Interviewer: The target is a DUF59-containing protein from Bacteroidota: MTFFKKKYIYIYEIISVLKSIHDPEISVDIYELGFIYDIRISNNFFIKIIMTLTTPNCPVAEILPLKVKNKIFNIKNVQNVEIILTFYPNWTSDMISIVYKKFGF

The starting antibody Fv, with heavy (HC) and light (LC) chains each numbered sequentially, is: VH: QVQLVQSGAEVKKPGASVKVSCKASGYTFNGYVIHWVRQAPGQGLEWMGRIAPAISQIKYAPRLQDRVTMTRDTSTSTVYMELSSLRSEDTAVYYCARLSYDGSNYWGQGTTVTVSS VL: DVVMTQSPLSLPVTLGQPASISCKSSQSLDGDGYGNFLNWFQQRPGQSPRRLIYFASYRDSGVPDRFSGSGSGTDFTLKISRVEAEDVGVYYCMQTLQNPYTFGQGTRLEIK

Predicted structure:
């Protein structure tokens, strides 16, 4: 299996894990909500997730990134996970469409 | 100022339907979940369901799911709750509420629905 | 359905004295690392309800600091450190972990 095919399988697994994680207020998974701005996978399986929330001023801002980090880290062969929480740009409902286009899932 | 303004009181006969509106203003409508809660005279609070307007995602209380429909109109920033096959026990004040985990909550003024023959 | 049981159902309190309301759930409200999905509401006579506390212990904006929430799992408490005249009303706990979301039966607070 080539590196590109292997990387594509890992992106699928990462997205599957992200779909298992729900925003506790909206009760919809964080991938479908458009909270995931970017997914980066290095050749040595260091994972970087760039994500947002609807608002920075809630307890979820402390908890959800840690939950994402821990669940992604449990994927086989993952060496490291970094979560970058950003509100730049701020989330809008248009983010749902952008996420769909970016990852094709 | 965030406001939720509900439609006026309704008097209905058993078997009819009622549709209560809740117009939101002063905030980004699609960013927040709206709940519906009712209170029969002299009774406690009963959660009926909730709608996430951005994606039209709805949860209904299972006891009511066959009779309740929640919808939204993003162009007017309004949510609707429709209850069909009305019974006398549906007599209540119906509230819409925005309950956010950012430390804010806002309630409509309530809509009295009276079901009597 | 998760059953929410409040006690007492009636709570006469002297002005300036503390008050305490218990809420017990039939199932744990600990939401997979998010915290406890337990809320407290106040309904003053003739008014819409308002939320005082979310996630068991976080005060809503504009809620006086004499209100505090505590507890975890199945056992929760709302405390008012010094009851004031405007605190008269009915207090409800509510879980938002499982569908249907459910309220306690209410605790009527009165000044004696």
């Amino acid at each position: 299996m080539t590196f590109f095919k292997k990387k594509y399988i890992y992106i699928y697994e990462i997205i599957s894990v992200l779909k298992s994680i729900h925003d506790p207020e909206i009760s919809v998974d964080i991938y479908e909500l458009g909270f995931i701005y970017d997914i980066r996978i290095s050749n040595n399986f260091f994972i970087k997730i760039i994500m947002t929330l609807t608002t920075p001023n809630c307890p979820v801002a402390e908890i959800l990134p840690l939950k994402v980090k821990n669940k992604i880290f449990n994927i086989k062969n993952v060496q490291n996970v970094e979560i970058i929480l950003t509100f730049y740009p701020n989330w809008t409902s248009d983010m749902i469409s952008i996420v769909y286009k970016k990852f094709g899932f | 100022q965030v406001q939720l303004v509900q439609s006026g009181a309704e008097v209905k006969k058993p078997g009819a339907s009622v549709k209560v509106s809740c117009k939101a203003s002063g905030y980004t409508f699609n960013g927040y979940v709206i709940h519906w809660v009712r209170q029969a005279p002299g009774q406690g609070l009963e959660w009926m369901g909730r709608i996430a307007p951005a994606i039209s995602q709805i949860k209904y209380a299972p006891r009511l799911q066959d009779r309740v429909t929640m919808t939204r109109d993003t162009s007017t920033s309004t949510v609707y709750m429709e209850l069909s096959s009305l019974r006398s026990e549906d007599t209540a004040v119906y509230y819409c509420a925005r309950l956010s985990y950012d430390g804010s909550n806002y309630w409509g003024q309530g809509t009295t629905v009276t079901v009597s023959s | 359905d998760v059953v929410m049981t409040q006690s007492p159902l009636s709570l006469p309190v002297t002005l300036g004295q503390p008050a305490s309301i218990s809420c017990k759930s039939s199932q744990s409200l600990d939401g997979d690392g998010y915290g406890n999905f337990l809320n407290w509401f106040q309904q003053r006579p003739g008014q819409s309800p308002r939320r005082l506390i979310y996630f068991a212990s976080y005060r809503d904006s504009g809620v006086p600091d004499r209100f505090s929430g505590s507890g975890s799992g199945t056992d929760f408490t709302l405390k008012i450190s010094r009851v004031e005249a405007e605190d008269v009303g009915v207090y409800y706990c509510m879980q938002t972990l499982q569908n249907p979301y459910t309220f306690g039966q209410g605790t009527r607070l009165e000044i004696k």

Designer: Every structure here is predicted, and every binding outcome is computed from those structures rather than measured.

Interviewer: What's the effect of HC K59S with LC F37W on binding?

Designer: Negative, as predicted. The swaps remove a positive charge from CDR-H2 and enlarge a ring in CDR-L1. Neither this variant nor the start has a reliable pose, so contacts can't explain the result. The start remains the incumbent.

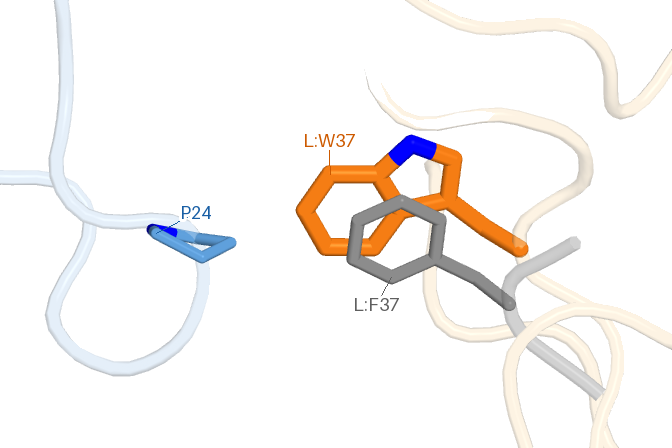
LC F37W near target Pro24, with the old side chain gray, the new one orange and the target's residues blue. In every panel, a dashed line is a polar contact in that particular model; the text follows the consensus of the predictions, so the two can differ.

Interviewer: Does HC Q57M lose or gain affinity relative to the incumbent?

Designer: It loses predicted affinity. Methionine replaces a polar amide in CDR-H2 with a flexible hydrophobic chain, but the binder's placement stays uncertain, leaving no contacts to interpret.

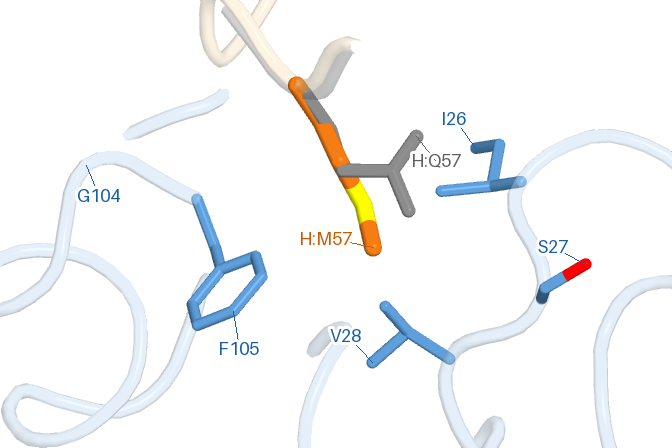
HC Q57M near target Ile26, Ser27 and Val28, with the old binder laid onto the new pose.

Interviewer: Assess whether HC Q57H damages binding.

Designer: It doesn't; modelled binding improves, and this becomes the incumbent. The complex now has a credible pose, with HC His57 resting against target Val28. Since methionine doesn't help, I infer that a compact, flat ring suits this spot better than hydrophobicity alone.

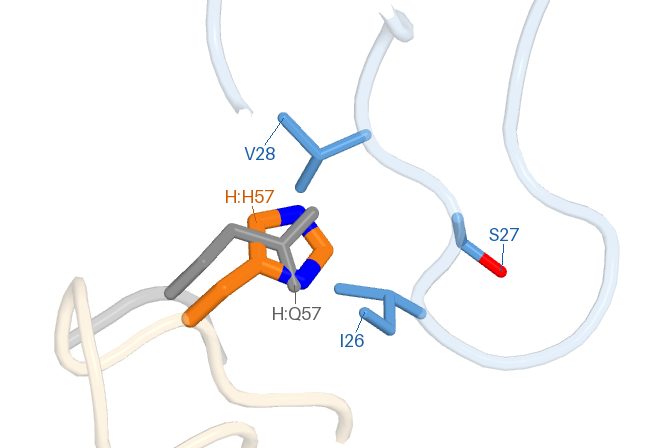
HC Q57H beside target Ile26, Ser27 and Val28.

Interviewer: Tell me whether HC H57S affects binding.

Designer: It seems to: predicted binding weakens. With HC His57 no longer there to cover target Val28, the pose becomes uncertain again. Serine is probably too short to supply that packing, so histidine stays.

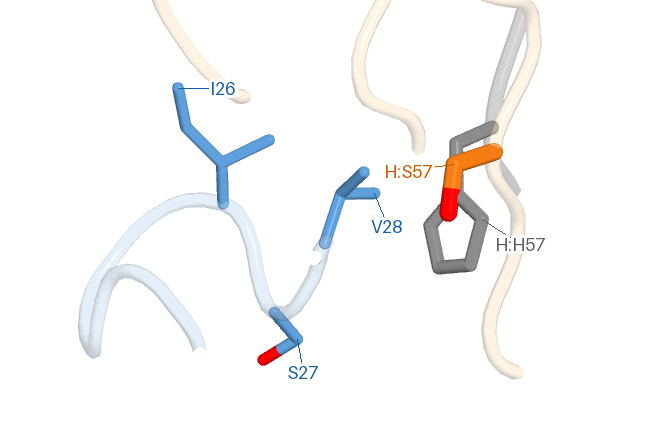
HC H57S beside target Ile26, Ser27 and Val28.

Interviewer: Where does HC G31N with LC L29D stand relative to the incumbent?

Designer: Far behind in predicted binding. Beforehand, HC Gly31 grazes target Thr54 and Trp91, and LC Leu29 has no consistent target contact; afterwards, there is no dependable pose. The leucine may support CDR-L1 from within, a job that suits charged aspartate poorly, but this pair doesn't isolate either swap.

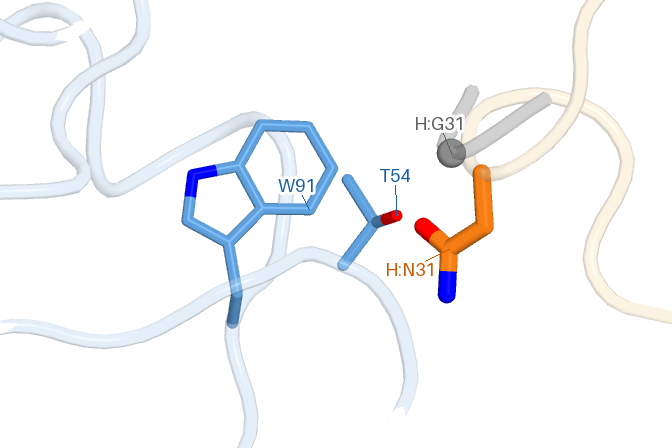
HC G31N near target Thr54 and Trp91.

Interviewer: What happens to binding in the LC Y34I variant?

Designer: It is expected to fall sharply. LC Tyr34, in CDR-L1, hydrogen-bonds to the backbone of target His22 and lies against target Pro24 and the helix residues Ile63, Leu64 and Lys67. With isoleucine, no convincing pose remains. It has neither the hydroxyl nor the broad ring, and probably can't bridge that loop and helix.

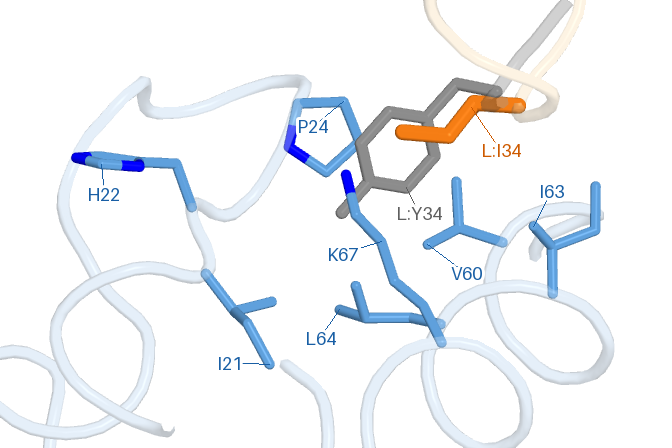
LC Y34I among target His22, Pro24, Ile63, Leu64 and Lys67.

Interviewer: What's the effect of HC Y101S, briefly?

Designer: Strongly negative, by prediction. HC Tyr101, in CDR-H3, packs against target Pro24 and Glu25, and its backbone hydrogen-bonds to that glutamate. Serine could in principle keep the backbone bond, yet the pose becomes unreliable, which suggests that the large side chain is what holds this loop against the target.

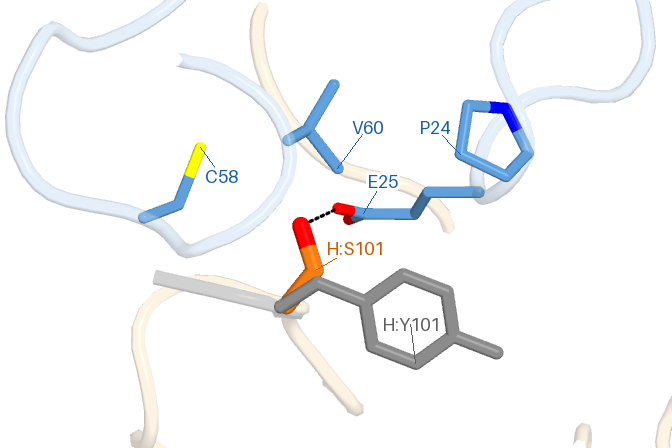
HC Y101S near target Pro24, Glu25, Cys58 and Val60.

Interviewer: Does HC G31N with HC R50K lose or gain affinity?

Designer: It gains predicted affinity, and both swaps join the incumbent. HC Asn31 packs against target Trp91, which glycine only brushes. In CDR-H2, HC Arg50 hydrogen-bonds to the backbone of target Ile26, whereas HC Lys50 bonds to target Ser27 and the backbone of Glu25.

Lysine's compact charged tip may fit this loop better, and asparagine offers the tryptophan more surface, but neither earns sole credit. Asparagine's acceptance here does cast suspicion on LC L29D in the earlier pair.

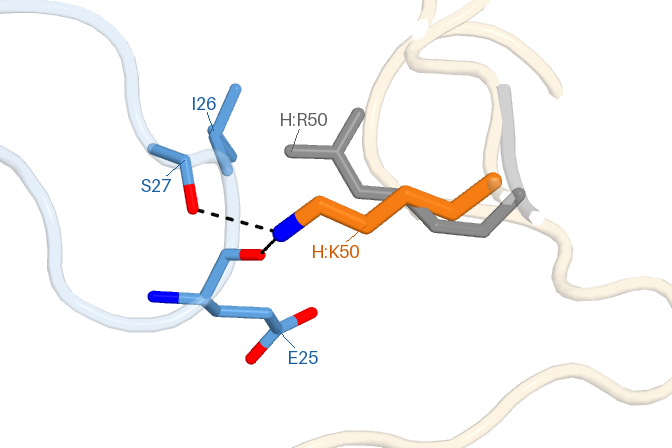
HC R50K beside target Glu25, Ile26 and Ser27.

Interviewer: Assess whether LC Y101N damages binding.

Designer: It does; computed binding suffers. LC Tyr101, in CDR-L3, only skims target Ser27, and asparagine makes no lasting contact. The hydrogen bond from HC Ser100 to target Glu25 also disappears. With so little direct contact at stake, the ring may matter mainly by supporting neighbouring binder loops.

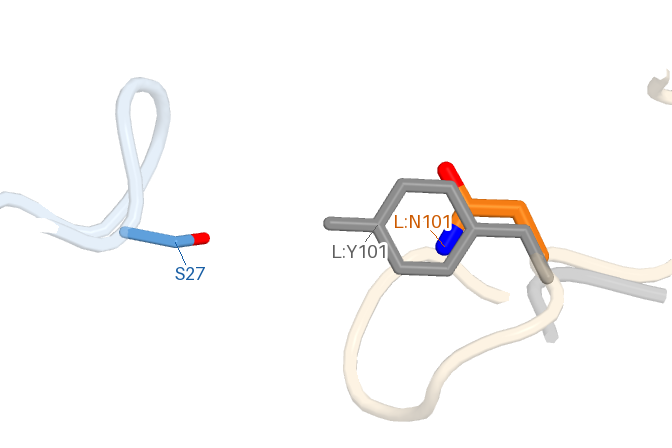
LC Y101N near target Ser27.

Interviewer: Tell me whether HC V33A affects binding.

Designer: It seems to: modelled binding weakens. HC Val33, in CDR-H1, sits against target Glu25 and Ile26, while alanine scarcely reaches the glutamate. Removing two methyl groups probably leaves a gap beside this target loop.

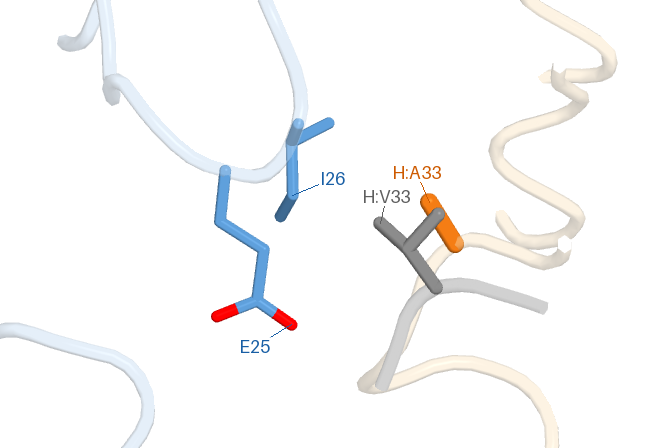
HC V33A beside target Glu25 and Ile26.

Interviewer: Where does LC F37D with LC Y58R stand?

Designer: Behind the incumbent in predicted binding. In CDR-L2, LC Arg58 keeps the tyrosine's contact with target Pro59 and adds a salt bridge to target Glu62. Meanwhile, LC Asp37 loses the phenylalanine's packing against target Pro24. Aromatic faces pair well with proline rings, so that loss may outweigh the new charge pair, though the swaps aren't separated.

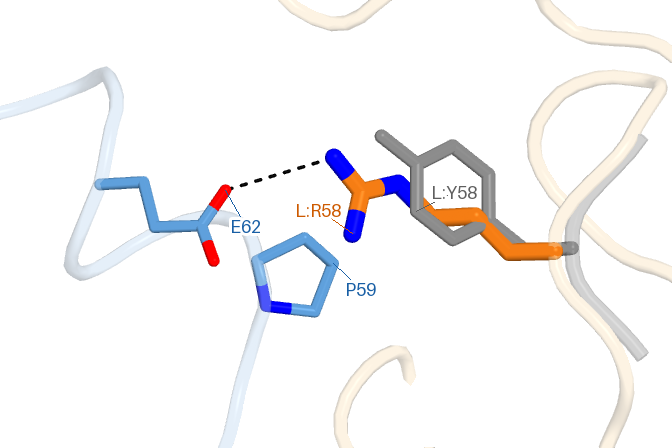
LC Y58R near target Pro59 and Glu62.

Interviewer: What happens to binding with HC S100Y?

Designer: It is predicted to go down. HC Ser100, in CDR-H3, hydrogen-bonds to target Glu25. Tyrosine instead leans on that glutamate and bonds to target Thr54, while HC Asn30 gains contact with target Ser93. Those added contacts don't explain the decline; the bulky ring may be awkward to accommodate.

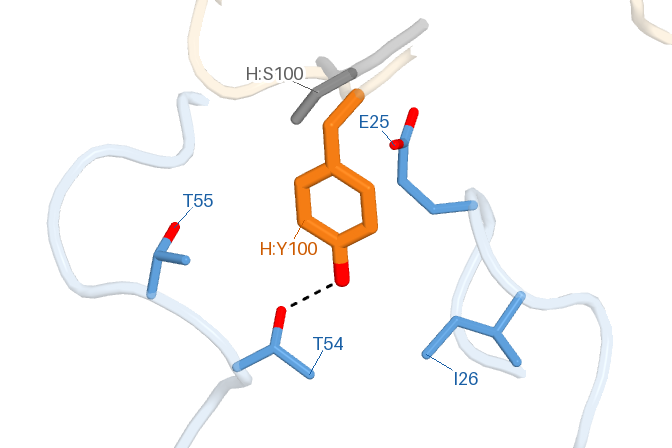
HC S100Y among target Glu25, Ile26, Thr54 and Thr55.

Interviewer: What's the effect of HC Y32N with LC F37V?

Designer: Negative, in the prediction. HC Tyr32 rests on target Thr55 and LC Phe37 on target Pro24, and neither smaller replacement maintains contact. HC Ser100 also loses its bond to target Glu25. Valine is hydrophobic but apparently lacks the reach to cover the proline, though either swap could account for the decline.

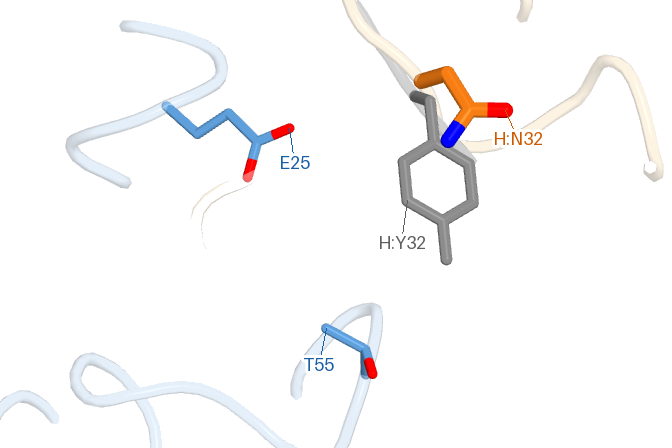
HC Y32N near target Glu25 and Thr55.

Interviewer: Does HC Y101K with LC Y34M lose or gain affinity?

Designer: It loses a great deal of predicted affinity. In the incumbent, HC Tyr101 covers target Pro24, Glu25 and Val60, while LC Tyr34 meets the same proline and the nearby helix. The variant has no trustworthy pose. Long, flexible chains seem poor substitutes for these rings, consistent with the earlier single swaps at both positions.

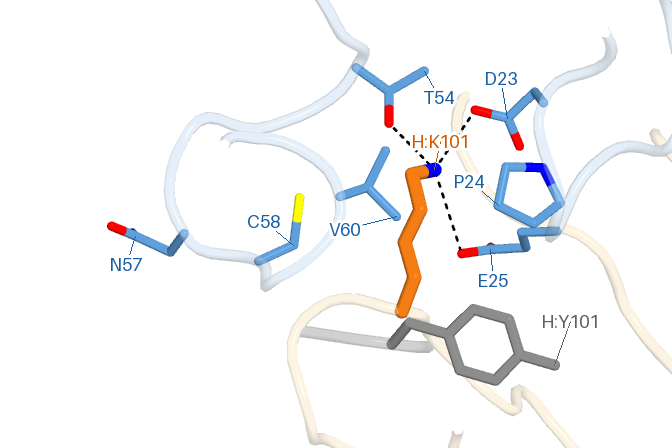
HC Y101K near target Pro24, Glu25, Cys58 and Val60.

Interviewer: Assess whether LC Y54F with LC F55P damages binding.

Designer: It does; modelled binding suffers. Framework residue LC Tyr54 and CDR-L2 residue LC Phe55 both press against target Pro59, and neither replacement does. LC Tyr58 loses that proline too, and HC Ser100 loses its bond to target Glu25, although HC Tyr101 gains one to the backbone of target Pro24. The new proline may reshape CDR-L2, but I can't exclude a role for the missing hydroxyl.

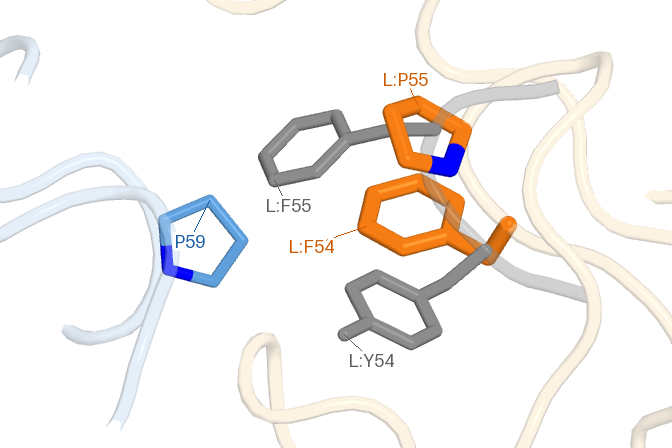
LC F55P and LC Y54F beside target Pro59.

Interviewer: Tell me whether HC A52F affects binding.

Designer: It seems to: predicted binding improves, making this the incumbent. HC Ala52, in CDR-H2, hardly reaches target Ile26, whereas phenylalanine packs against both target Ile26 and Leu33. The ring plausibly fills unused space over a hydrophobic patch. The bond from HC Ser100 to target Glu25 disappears here too, so it looks dispensable and is a weak explanation for the earlier declines.

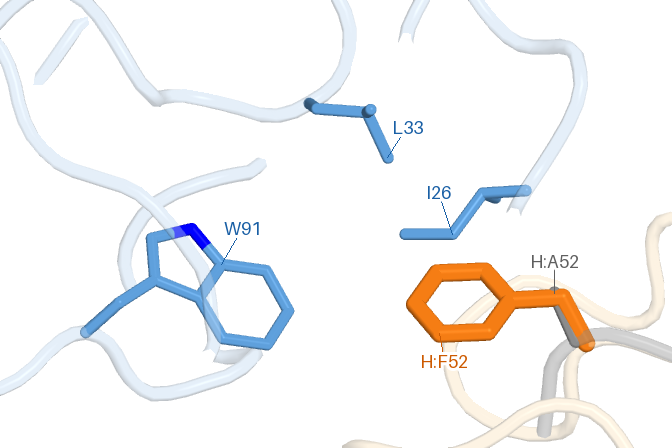
HC A52F among target Ile26, Leu33 and Trp91.

Interviewer: Where does HC A54L stand relative to that incumbent?

Designer: Behind it in computed binding. Leucine turns alanine's glancing contact with target Trp91 and Ser93 into fuller packing. However, HC Asn30 loses its hydrogen bond to target Ser93, and HC Val33 loses its packing against target Glu25. Extra bulk at this CDR-H2 position may displace neighbouring CDR-H1 from the target.

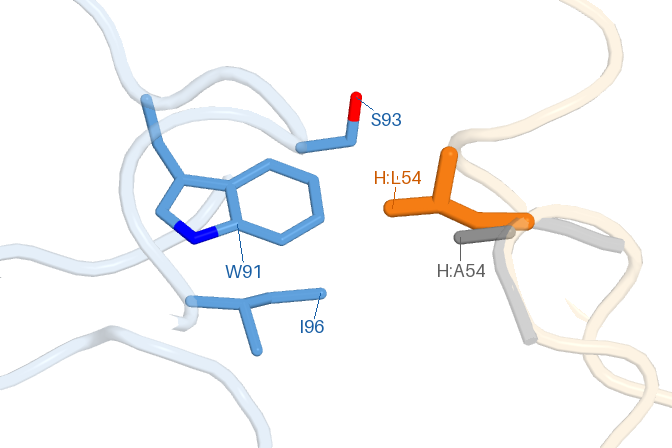
HC A54L near target Trp91, Ser93 and Ile96.

Interviewer: What happens to binding in the LC F55I variant?

Designer: It is expected to stay about level, so the incumbent stands. Isoleucine keeps the contact with target Pro59 but gives up target Val60, which LC Tyr34 picks up. HC Ser100 regains its bond to target Glu25.

Against that, HC Val33 comes away from target Glu25, HC Tyr101 from target Pro24, and LC Tyr34 loses its bond to target His22. These shifts may roughly cancel, suggesting that LC position 55 tolerates a hydrophobic side chain without a ring.

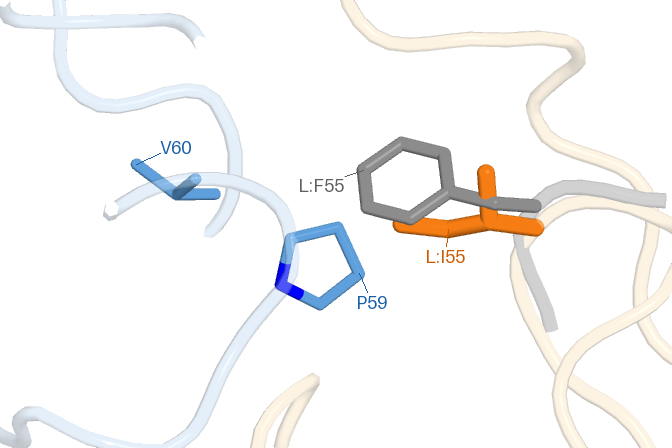
LC F55I beside target Pro59 and Val60.

Interviewer: Which design is best overall?

Designer: The one carrying HC G31N, R50K, A52F and Q57H, with the LC unchanged. Its predicted binding is far better than the start's, and its interface is modelled with confidence. Its sequence is: VH: QVQLVQSGAEVKKPGASVKVSCKASGYTFNNYVIHWVRQAPGQGLEWMGKIFPAISHIKYAPRLQDRVTMTRDTSTSTVYMELSSLRSEDTAVYYCARLSYDGSNYWGQGTTVTVSS VL: DVVMTQSPLSLPVTLGQPASISCKSSQSLDGDGYGNFLNWFQQRPGQSPRRLIYFASYRDSGVPDRFSGSGSGTDFTLKISRVEAEDVGVYYCMQTLQNPYTFGQGTRLEIK

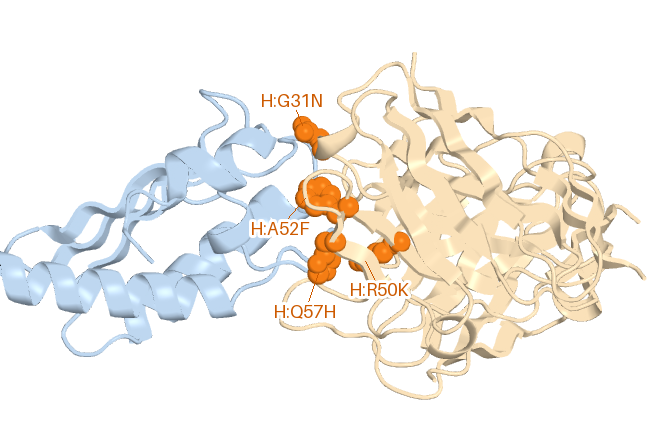
The whole final complex, with the target pale blue, the binder pale orange and the side chains that differ from the start as orange spheres.

Interviewer: What does this target want from a binder?

Designer: The predictions favor aromatic rings around target Pro24, above all HC Tyr101 and LC Tyr34, with LC Phe37 alongside. LC Tyr34 also reaches the helix, where LC Asp32 forms a salt bridge with target Lys67. Target Pro59 is covered by LC Tyr54, Phe55 and Tyr58, with isoleucine about as good at LC position 55.

Along target Glu25 to Val28, they favor closely fitted side chains: HC Val33 for packing, HC His57 against target Val28, and HC Phe52 spanning target Ile26 and Leu33. HC Lys50, donating hydrogen bonds to that loop, and HC Asn31, against target Trp91, are favored as a pair.

They disfavor replacing the two central tyrosines, shrinking HC Val33 or LC Tyr101, and adding bulk at HC Ala54 or Ser100. Paired swaps also warn, less directly, against aspartate at LC position 29 or 37 and proline at LC position 55. Added contact appears most useful where a side chain fills open space and leaves the surrounding packing intact.